The target is an oxidoreductase from Betaproteobacteria.

Target sequence: MNNVPSLKVIDGRAAQDPDQPGVLKLPNDADPMTLAGGLAGVERIELQFPHFTDGRAYSQAYLLRRRLRFTGDLRATGDVQIDQLLQMARTGFSSAVLNDGLDPAEAAQHLEQFSGFYQRDLTGA

Starting binder sequence: SEYSFAQLLQMLLEFLKANPQLSREEKREIFREFLRMMNKKGMIDLPEEDKDDFISDYEEDFMN

Folding the sequences together gives this model.
Amino acid sequence: MNNVPSLKVIDGRAAQDPDQPGVLKLPNDADPMTLAGGLAGVERIELQFPHFTDGRAYSQAYLLRRRLRFTGDLRATGDVQIDQLLQMARTGFSSAVLNDGLDPAEAAQHLEQFSGFYQRDLTGA
Amino acid sequence: SEYSFAQLLQMLLEFLKANPQLSREEKREIFREFLRMMNKKGMIDLPEEDKDDFISDYEEDFMN
Repeated sequence: MNNVPSLKVIDGRAAQDPDQPGVLKLPNDADPMTLAGGLAGVERIELQFPHFTDGRAYSQAYLLRRRLRFTGDLRATGDVQIDQLLQMARTGFSSAVLNDGLDPAEAAQHLEQFSGFYQRDLTGA
Repeated sequence: SEYSFAQLLQMLLEFLKANPQLSREEKREIFREFLRMMNKKGMIDLPEEDKDDFISDYEEDFMN
């Protein structure tokens, strides 16, 4: 399986996640390697984009997937723009919460412009 | 006026693909320097030892 699963795009106006067990919100400046051995029971990690120009969350996602082998939901939050979604998917994010007011249908259309890459399942079902 | 890492990466890939006279190794070196610049600007935090594998994920995009 390559590391580019389908990216679930979440409407920012609907993204009201109360505190939940199994969700870890990782600060944008945190070194994910400090979590080695600490991910048991974590179902989702939320990474922060404090500004659309800040790409440190991409590095965090890469390390979580490639070094820590996290298999849960890896979610992009904060200043998430439609033109970032391809790179988020390719880096290992499995979901993204769009900025308030951005249209999920436009996001899906944007991702389809790169069609074979996002929609392939290299291991089958 | 400000660009995200994703926008800059896409622009780089389009530039490299539009220049078939550049060899594979030249394109990879340009990409590597781009990533180093992004690290220096604080736009990513990718360790040097991971850069070549990162570039390889995009090889189809800039060579084809």

All structures and binding effects described here are computed, and none is measured.

## Variant 1: F5N/D45I

F5N/D45I changes Phe5 in the binder's first helix and Asp45 in a loop. Their contacts are unknown, since the starting design cannot be placed reliably on the target. If the pair is applied, binding is predicted to go down. The variant's placement is also uncertain, so contacts offer no explanation.

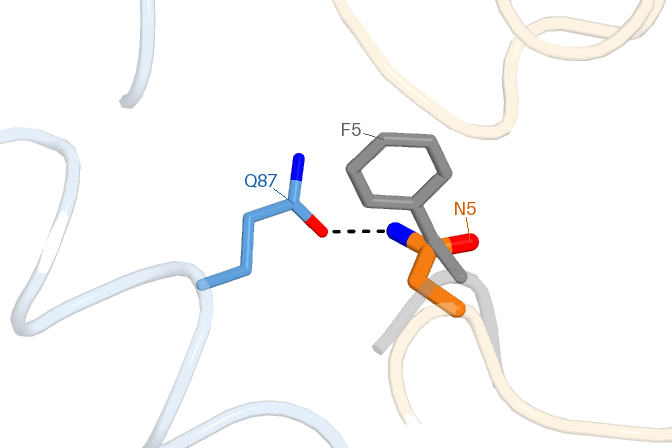
F5N near target Gln87, with the old binder laid onto the new pose (old side chain gray, new one orange, target residues blue). In every panel, a dashed line is a polar contact in that particular model; some don't hold up in repeat predictions, and the text doesn't count them.

## Variant 2: E49D/F54P

Binder Glu49 and Phe54 sit in the third helix, with no assignable partners. In the model, E49D/F54P appears detrimental to binding. No dependable pose emerges. Proline may disrupt the helix, but its effect cannot be separated from that of the shortened acid.

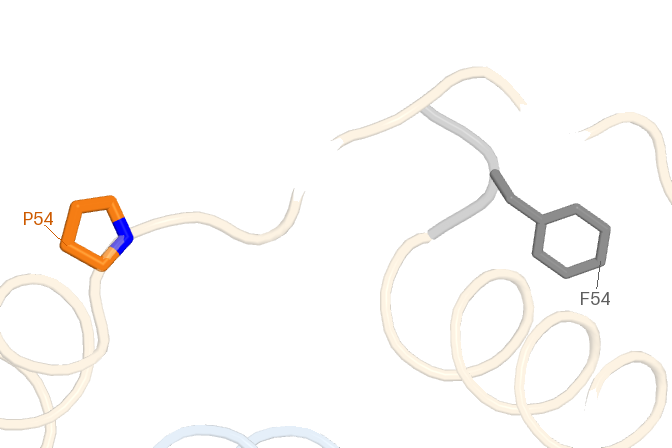
F54P, with the old binder laid onto the new pose and no target residue near enough to draw.

## Variant 3: Q7K/Q10G

Q7K/Q10G replaces two glutamines in the binder's first helix, both with unresolved contacts. Predicted binding comes out at about parity with the running best. Adding a positive charge and removing a side chain leaves the pose unsettled, and neither mutation is kept.

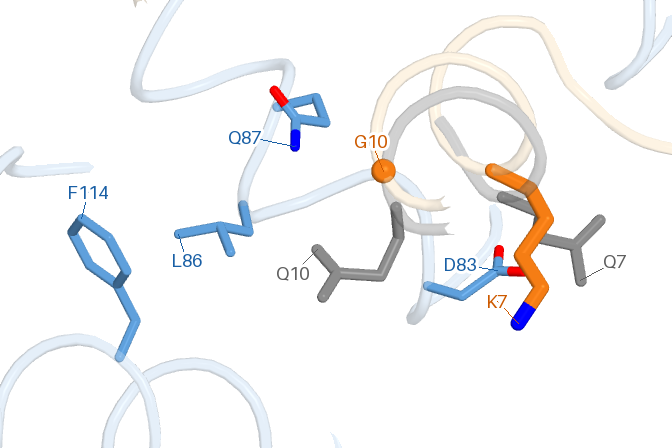
Q7K/Q10G with target Asp83, Leu86, Gln87 and Phe114.

## Variant 4: F5M

F5M trades the ring of binder Phe5, whose partners are unknown, for a flexible hydrophobic chain. Basically, this pushes computed binding nowhere. Met5 does have identifiable contacts, resting against target Gly55 and Tyr58. Methionine seems an adequate nonpolar substitute, but the running best retains Phe5.

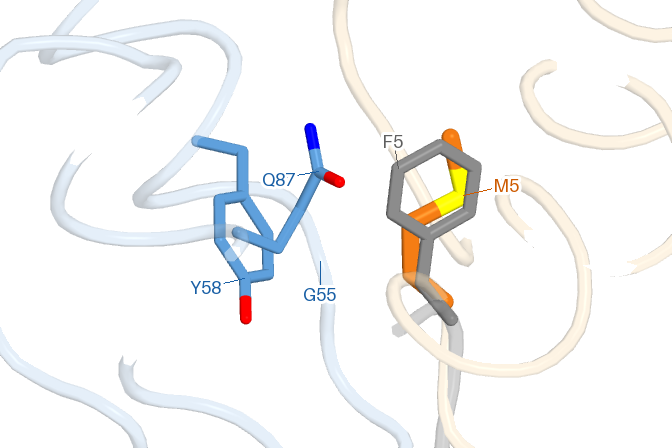
F5M with target Gly55, Tyr58 and Gln87.

## Variant 5: E2Y/S4R

E2Y/S4R enlarges Glu2 and Ser4 in the binder's N-terminal loop, where contacts are undefined. The predicted affinity trails that of the running best. The new side chains cannot be located with confidence either. Added bulk or the shift toward positive charge could be responsible.

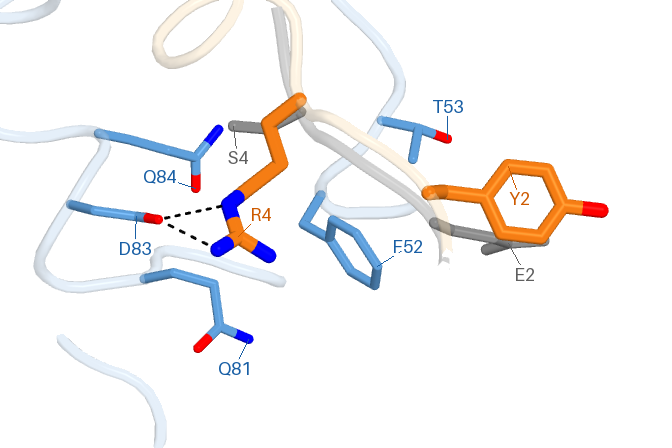
E2Y/S4R with target Phe52, Thr53, Gln81, Asp83 and Gln84.

## Variant 6: F5L/E49Q

F5L/E49Q makes binder Phe5 aliphatic and neutralizes Glu49, neither of which has established partners. The pair weakens modelled binding, and the pose remains doubtful. Since methionine is tolerated at position 5, losing the ring is an incomplete explanation. Leucine's branched shape or the missing charge at position 49 may matter.

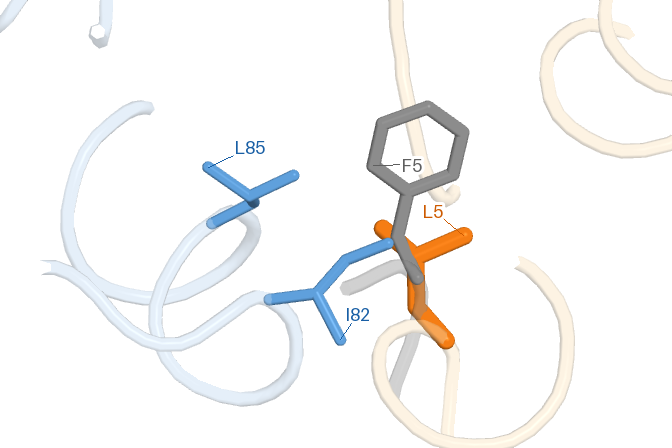
F5L near target Ile82 and Leu85, with the old binder laid onto the new pose.

## Variant 7: D61S

D61S removes an acid late in the binder's third helix, where no contact can yet be assigned. If it is applied, binding is expected to stay roughly flat. The complex is poorly defined with either residue, so this says little about the position. Asp61 stays.

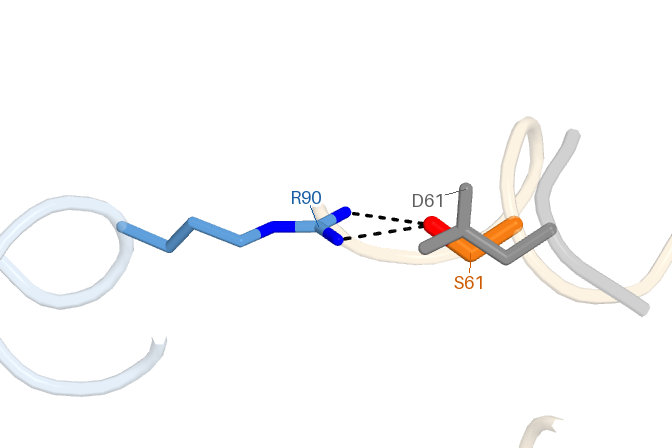
D61S with target Arg90.

## Variant 8: S4L/Q7N

S4L/Q7N makes the binder's loop residue Ser4 hydrophobic and shortens Gln7 in the adjoining helix. Their original contacts are uncertain. The combination appears harmful to predicted binding. There is no trustworthy pose to explain why, though both variants that enlarge Ser4 fare worse.

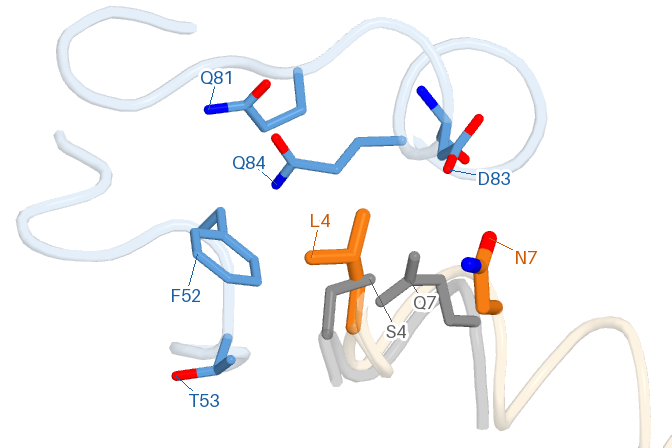
S4L/Q7N with target Phe52, Thr53, Gln81, Asp83 and Gln84.

## Variant 9: E60D

E60D shortens Glu60, in the binder's third helix and without known partners, by one methylene. The computed result for binding is a gain over the running best, and E60D is carried forward.

Asp60 makes no consistent contact with the target, so direct interactions do not explain the gain. An indirect effect on the helix is possible. This design can be placed on the target, which allows the contacts of other binder residues to be read.

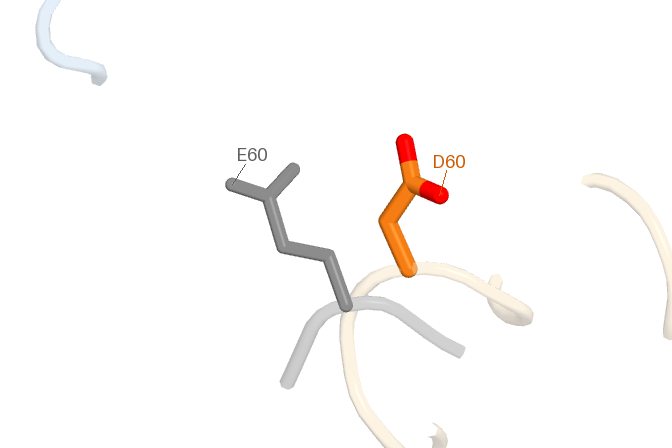
E60D, with no target residue near enough to draw.

## Variant 10: D61G

D61G removes the side chain of binder Asp61, which forms a salt bridge with target Arg90 in the running best. This pushes predicted binding downward, and the pose becomes uncertain. Loss of the charge pair and glycine's low helix propensity are both plausible causes. The neutral D61S result also involves losing this acid, but in a design with no established bridge to break.

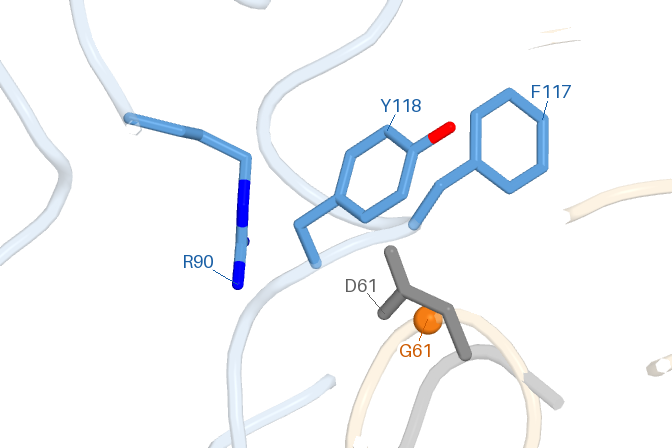
D61G with target Arg90, Phe117 and Tyr118.

## Variant 11: D50K/Y58N

D50K/Y58N alters two residues of the binder's third helix. Asp50 lies against target Leu63 and pairs with Arg67, while binder Tyr58 hydrogen-bonds to target Gln87 and leans on Arg90. The modelled affinity falls far behind that of the running best.

The binder no longer has a reliable position. Lysine probably faces repulsion from Arg67, and asparagine is likely too short to replace tyrosine's contacts. Neither mutation is tested alone.

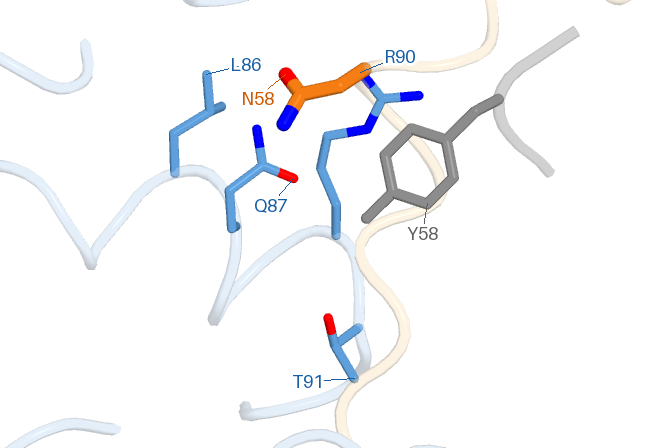
Y58N with target Leu86, Gln87, Arg90 and Thr91, the variant laid onto the earlier design's pose.

## Variant 12: A6Q/D61E

A6Q/D61E lengthens binder Ala6, which nestles against target Gln84 and Gln87, and binder Asp61, the partner of target Arg90. The pair greatly weakens predicted binding and leaves the pose unresolved. Glutamine may crowd the first helix's contact, or glutamate may keep the charge while spoiling the salt bridge's geometry.

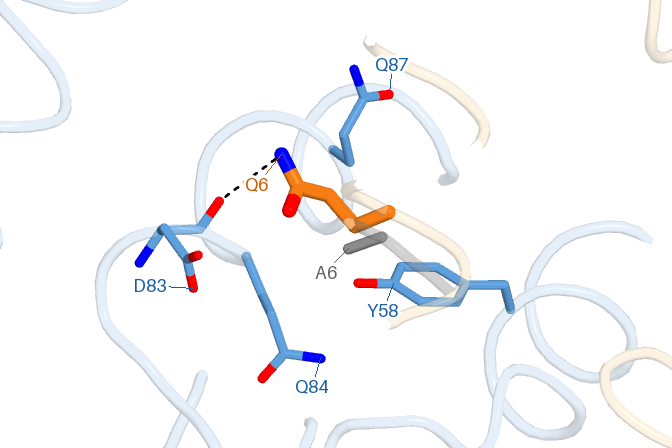
A6Q with target Tyr58, Asp83, Gln84 and Gln87.

## Variant 13: A6W

A6W puts an indole where the methyl of binder Ala6 meets target Gln84 and Gln87. If this mutation is applied, binding is predicted to drop. The variant has no secure placement. This single change shows that position 6 is sensitive, probably because the helix approaches the target too closely to fit a large ring.

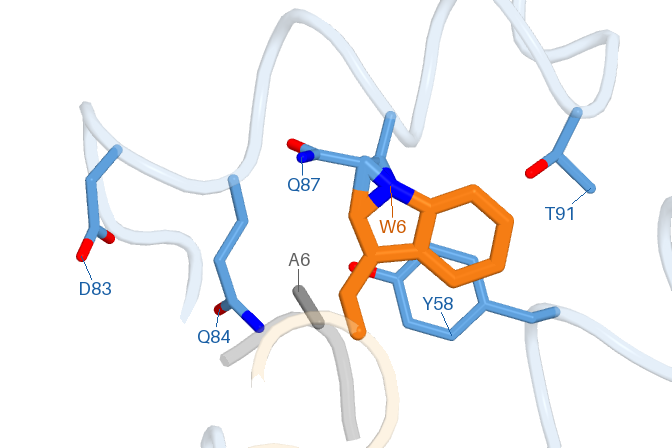
A6W with target Tyr58, Asp83, Gln84, Gln87 and Thr91.

## Variant 14: D45S/F54L

D45S/F54L replaces binder Asp45, which has a backbone hydrogen bond to target Ser59, and binder Phe54, which sits against target Tyr62 and has a backbone hydrogen bond to it. The pair appears strongly detrimental to computed binding.

New contacts cannot be assigned. Backbone bonds can in principle survive substitution, so lost aromatic packing is a reasonable suspect. Removing the acid near an arginine-rich target helix could also contribute.

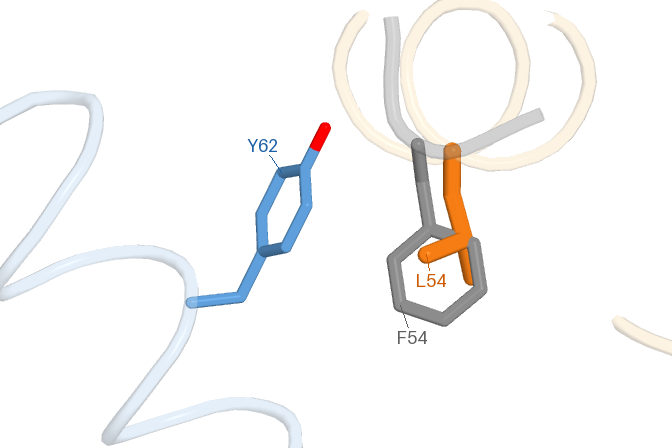
F54L with target Tyr62.

## Variant 15: D45W/P47F

D45W/P47F brings two aromatics into the binder loop where Asp45 bonds to target Ser59 and Pro47 touches target Leu63. The prediction for binding is a loss relative to the running best. The pose is again unclear. The loop may need proline's rigidity, or it may lack room for the rings.

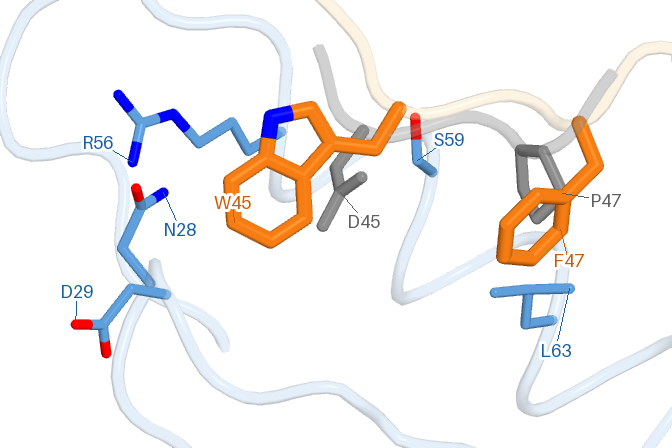
D45W/P47F with target Asn28, Asp29, Arg56, Ser59 and Leu63.

## Variant 16: A6Y/Q7K

A6Y/Q7K changes binder Ala6, next to target Gln84 and Gln87, and binder Gln7, which touches and hydrogen-bonds to target Asp83. Together they push modelled binding downward. Lysine could in principle pair with Asp83, but no credible pose supports that. Crowding at position 6 would fit the other variants that enlarge it, although Q7K may share the cost.

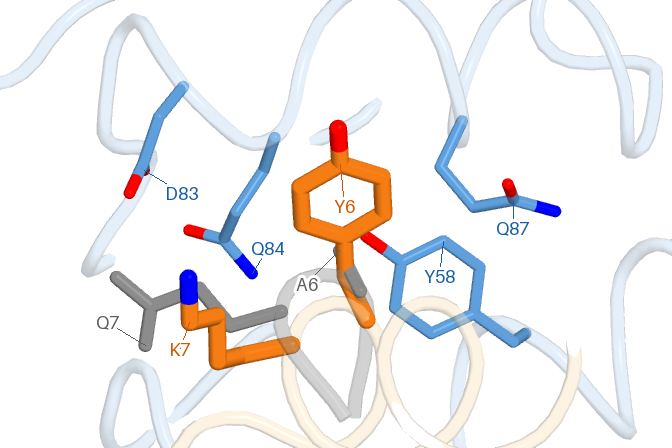
A6Y/Q7K with target Tyr58, Asp83, Gln84 and Gln87.

## Variant 17: Q7E/I30K

Q7E/I30K puts an acid in place of binder Gln7, the hydrogen-bond partner of target Asp83. It also puts a base in place of Ile30, a second-helix residue with no persistent target contact. The predicted affinity far exceeds that of the running best, and both mutations are carried forward.

The contacts do not account for this. Glu7 sits near the like charge of Asp83, binder Gln10 loses a hydrogen bond to target Gln87, and Lys30 has no regular partner on the target. Lys30 might help through the binder's own fold or charge distribution, but it is not isolated here.

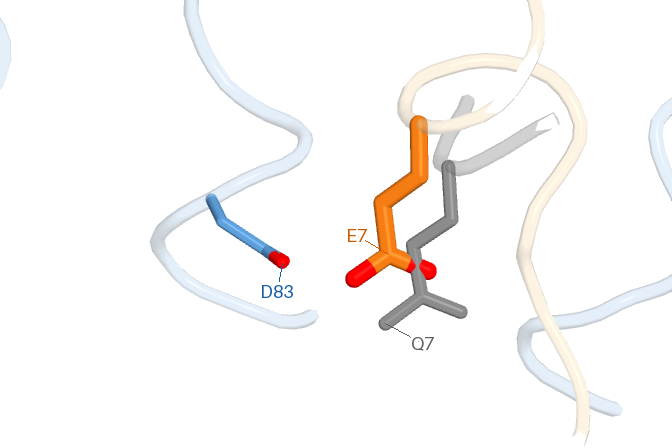
Q7E with target Asp83.

## Variant 18: E7Q/A18Q

E7Q/A18Q returns binder Glu7, close to target Asp83, to glutamine. It also replaces first-helix Ala18, which has no lasting target contact. The pair improves predicted binding, and this variant becomes the running best.

Gln7 regains its hydrogen bond to Asp83, while Gln18 does not engage the target consistently. Relief of charge repulsion is a likely reason, though A18Q may contribute. The running best evidently does not need Glu7 to keep its advantage.

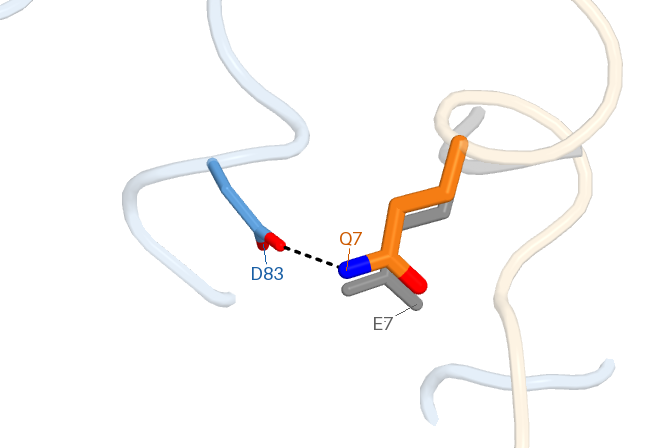
E7Q with target Asp83.

## Variant 19: D45N

D45N neutralizes binder Asp45, which now rests against target Arg56 as well as bonding to Ser59. If it is applied, binding is expected to stay about level. Asn45 keeps the backbone hydrogen bond to Ser59 but loses the Arg56 contact. This suggests that the charge is dispensable when size and the backbone bond are preserved. The mutation is not kept.

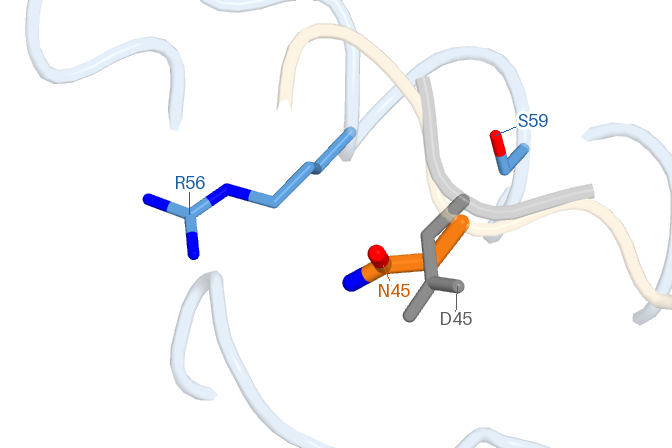
D45N with target Arg56 and Ser59.

## The resulting design

The overall best is variant 18, which carries A18Q/I30K/E60D relative to the start. Its predicted binding is far better than the starting design's, and its interface is modelled with confidence.

Final binder sequence: SEYSFAQLLQMLLEFLKQNPQLSREEKREKFREFLRMMNKKGMIDLPEEDKDDFISDYEDDFMN

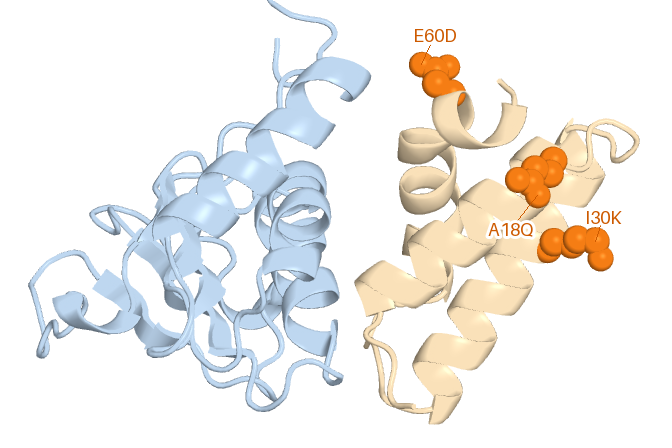
The whole final complex, with the target pale blue, the binder pale orange and side chains that differ from the start as orange spheres.

## What this target wants from a binder

The predictions favor an acidic helix facing the target's arginines. Binder Asp50 and Asp53 pair with target Arg67, Asp57 with Arg66, and Asp61 with Arg90. Aromatics lie between these acids, with binder Phe54 on target Tyr62 and binder Tyr58 reaching target Gln87 and Arg90. Support for Asp53 and Asp57 comes from the modelled structure alone.

In the preceding loop, the predictions favor a close backbone fit. Binder Met43 makes main-chain hydrogen bonds with target Gly55 and Arg56, and either aspartate or asparagine at position 45 keeps the bond to target Ser59. The binder's nonpolar Ile44, Leu46 and Pro47 cover target Gly55, Tyr62 and Leu63, respectively.

At the N-terminus, binder Glu2 and Ser4 lie against target Phe52. The favored pattern continues with phenylalanine or methionine at position 5 against target Tyr58, a small alanine at 6 beside target Gln87, and a neutral glutamine at 7 bonding to target Asp83.

The predictions disfavor bulk at position 6 and glycine at 61. With less certainty, because the mutations come in pairs, they also disfavor enlarging Ser4, reversing the charge of Asp50, removing the third helix's aromatics and adding rings at positions 45 and 47. None of the three retained mutations touches the target steadily, so the predictions favor preserving the contact residues while exploring the positions around them.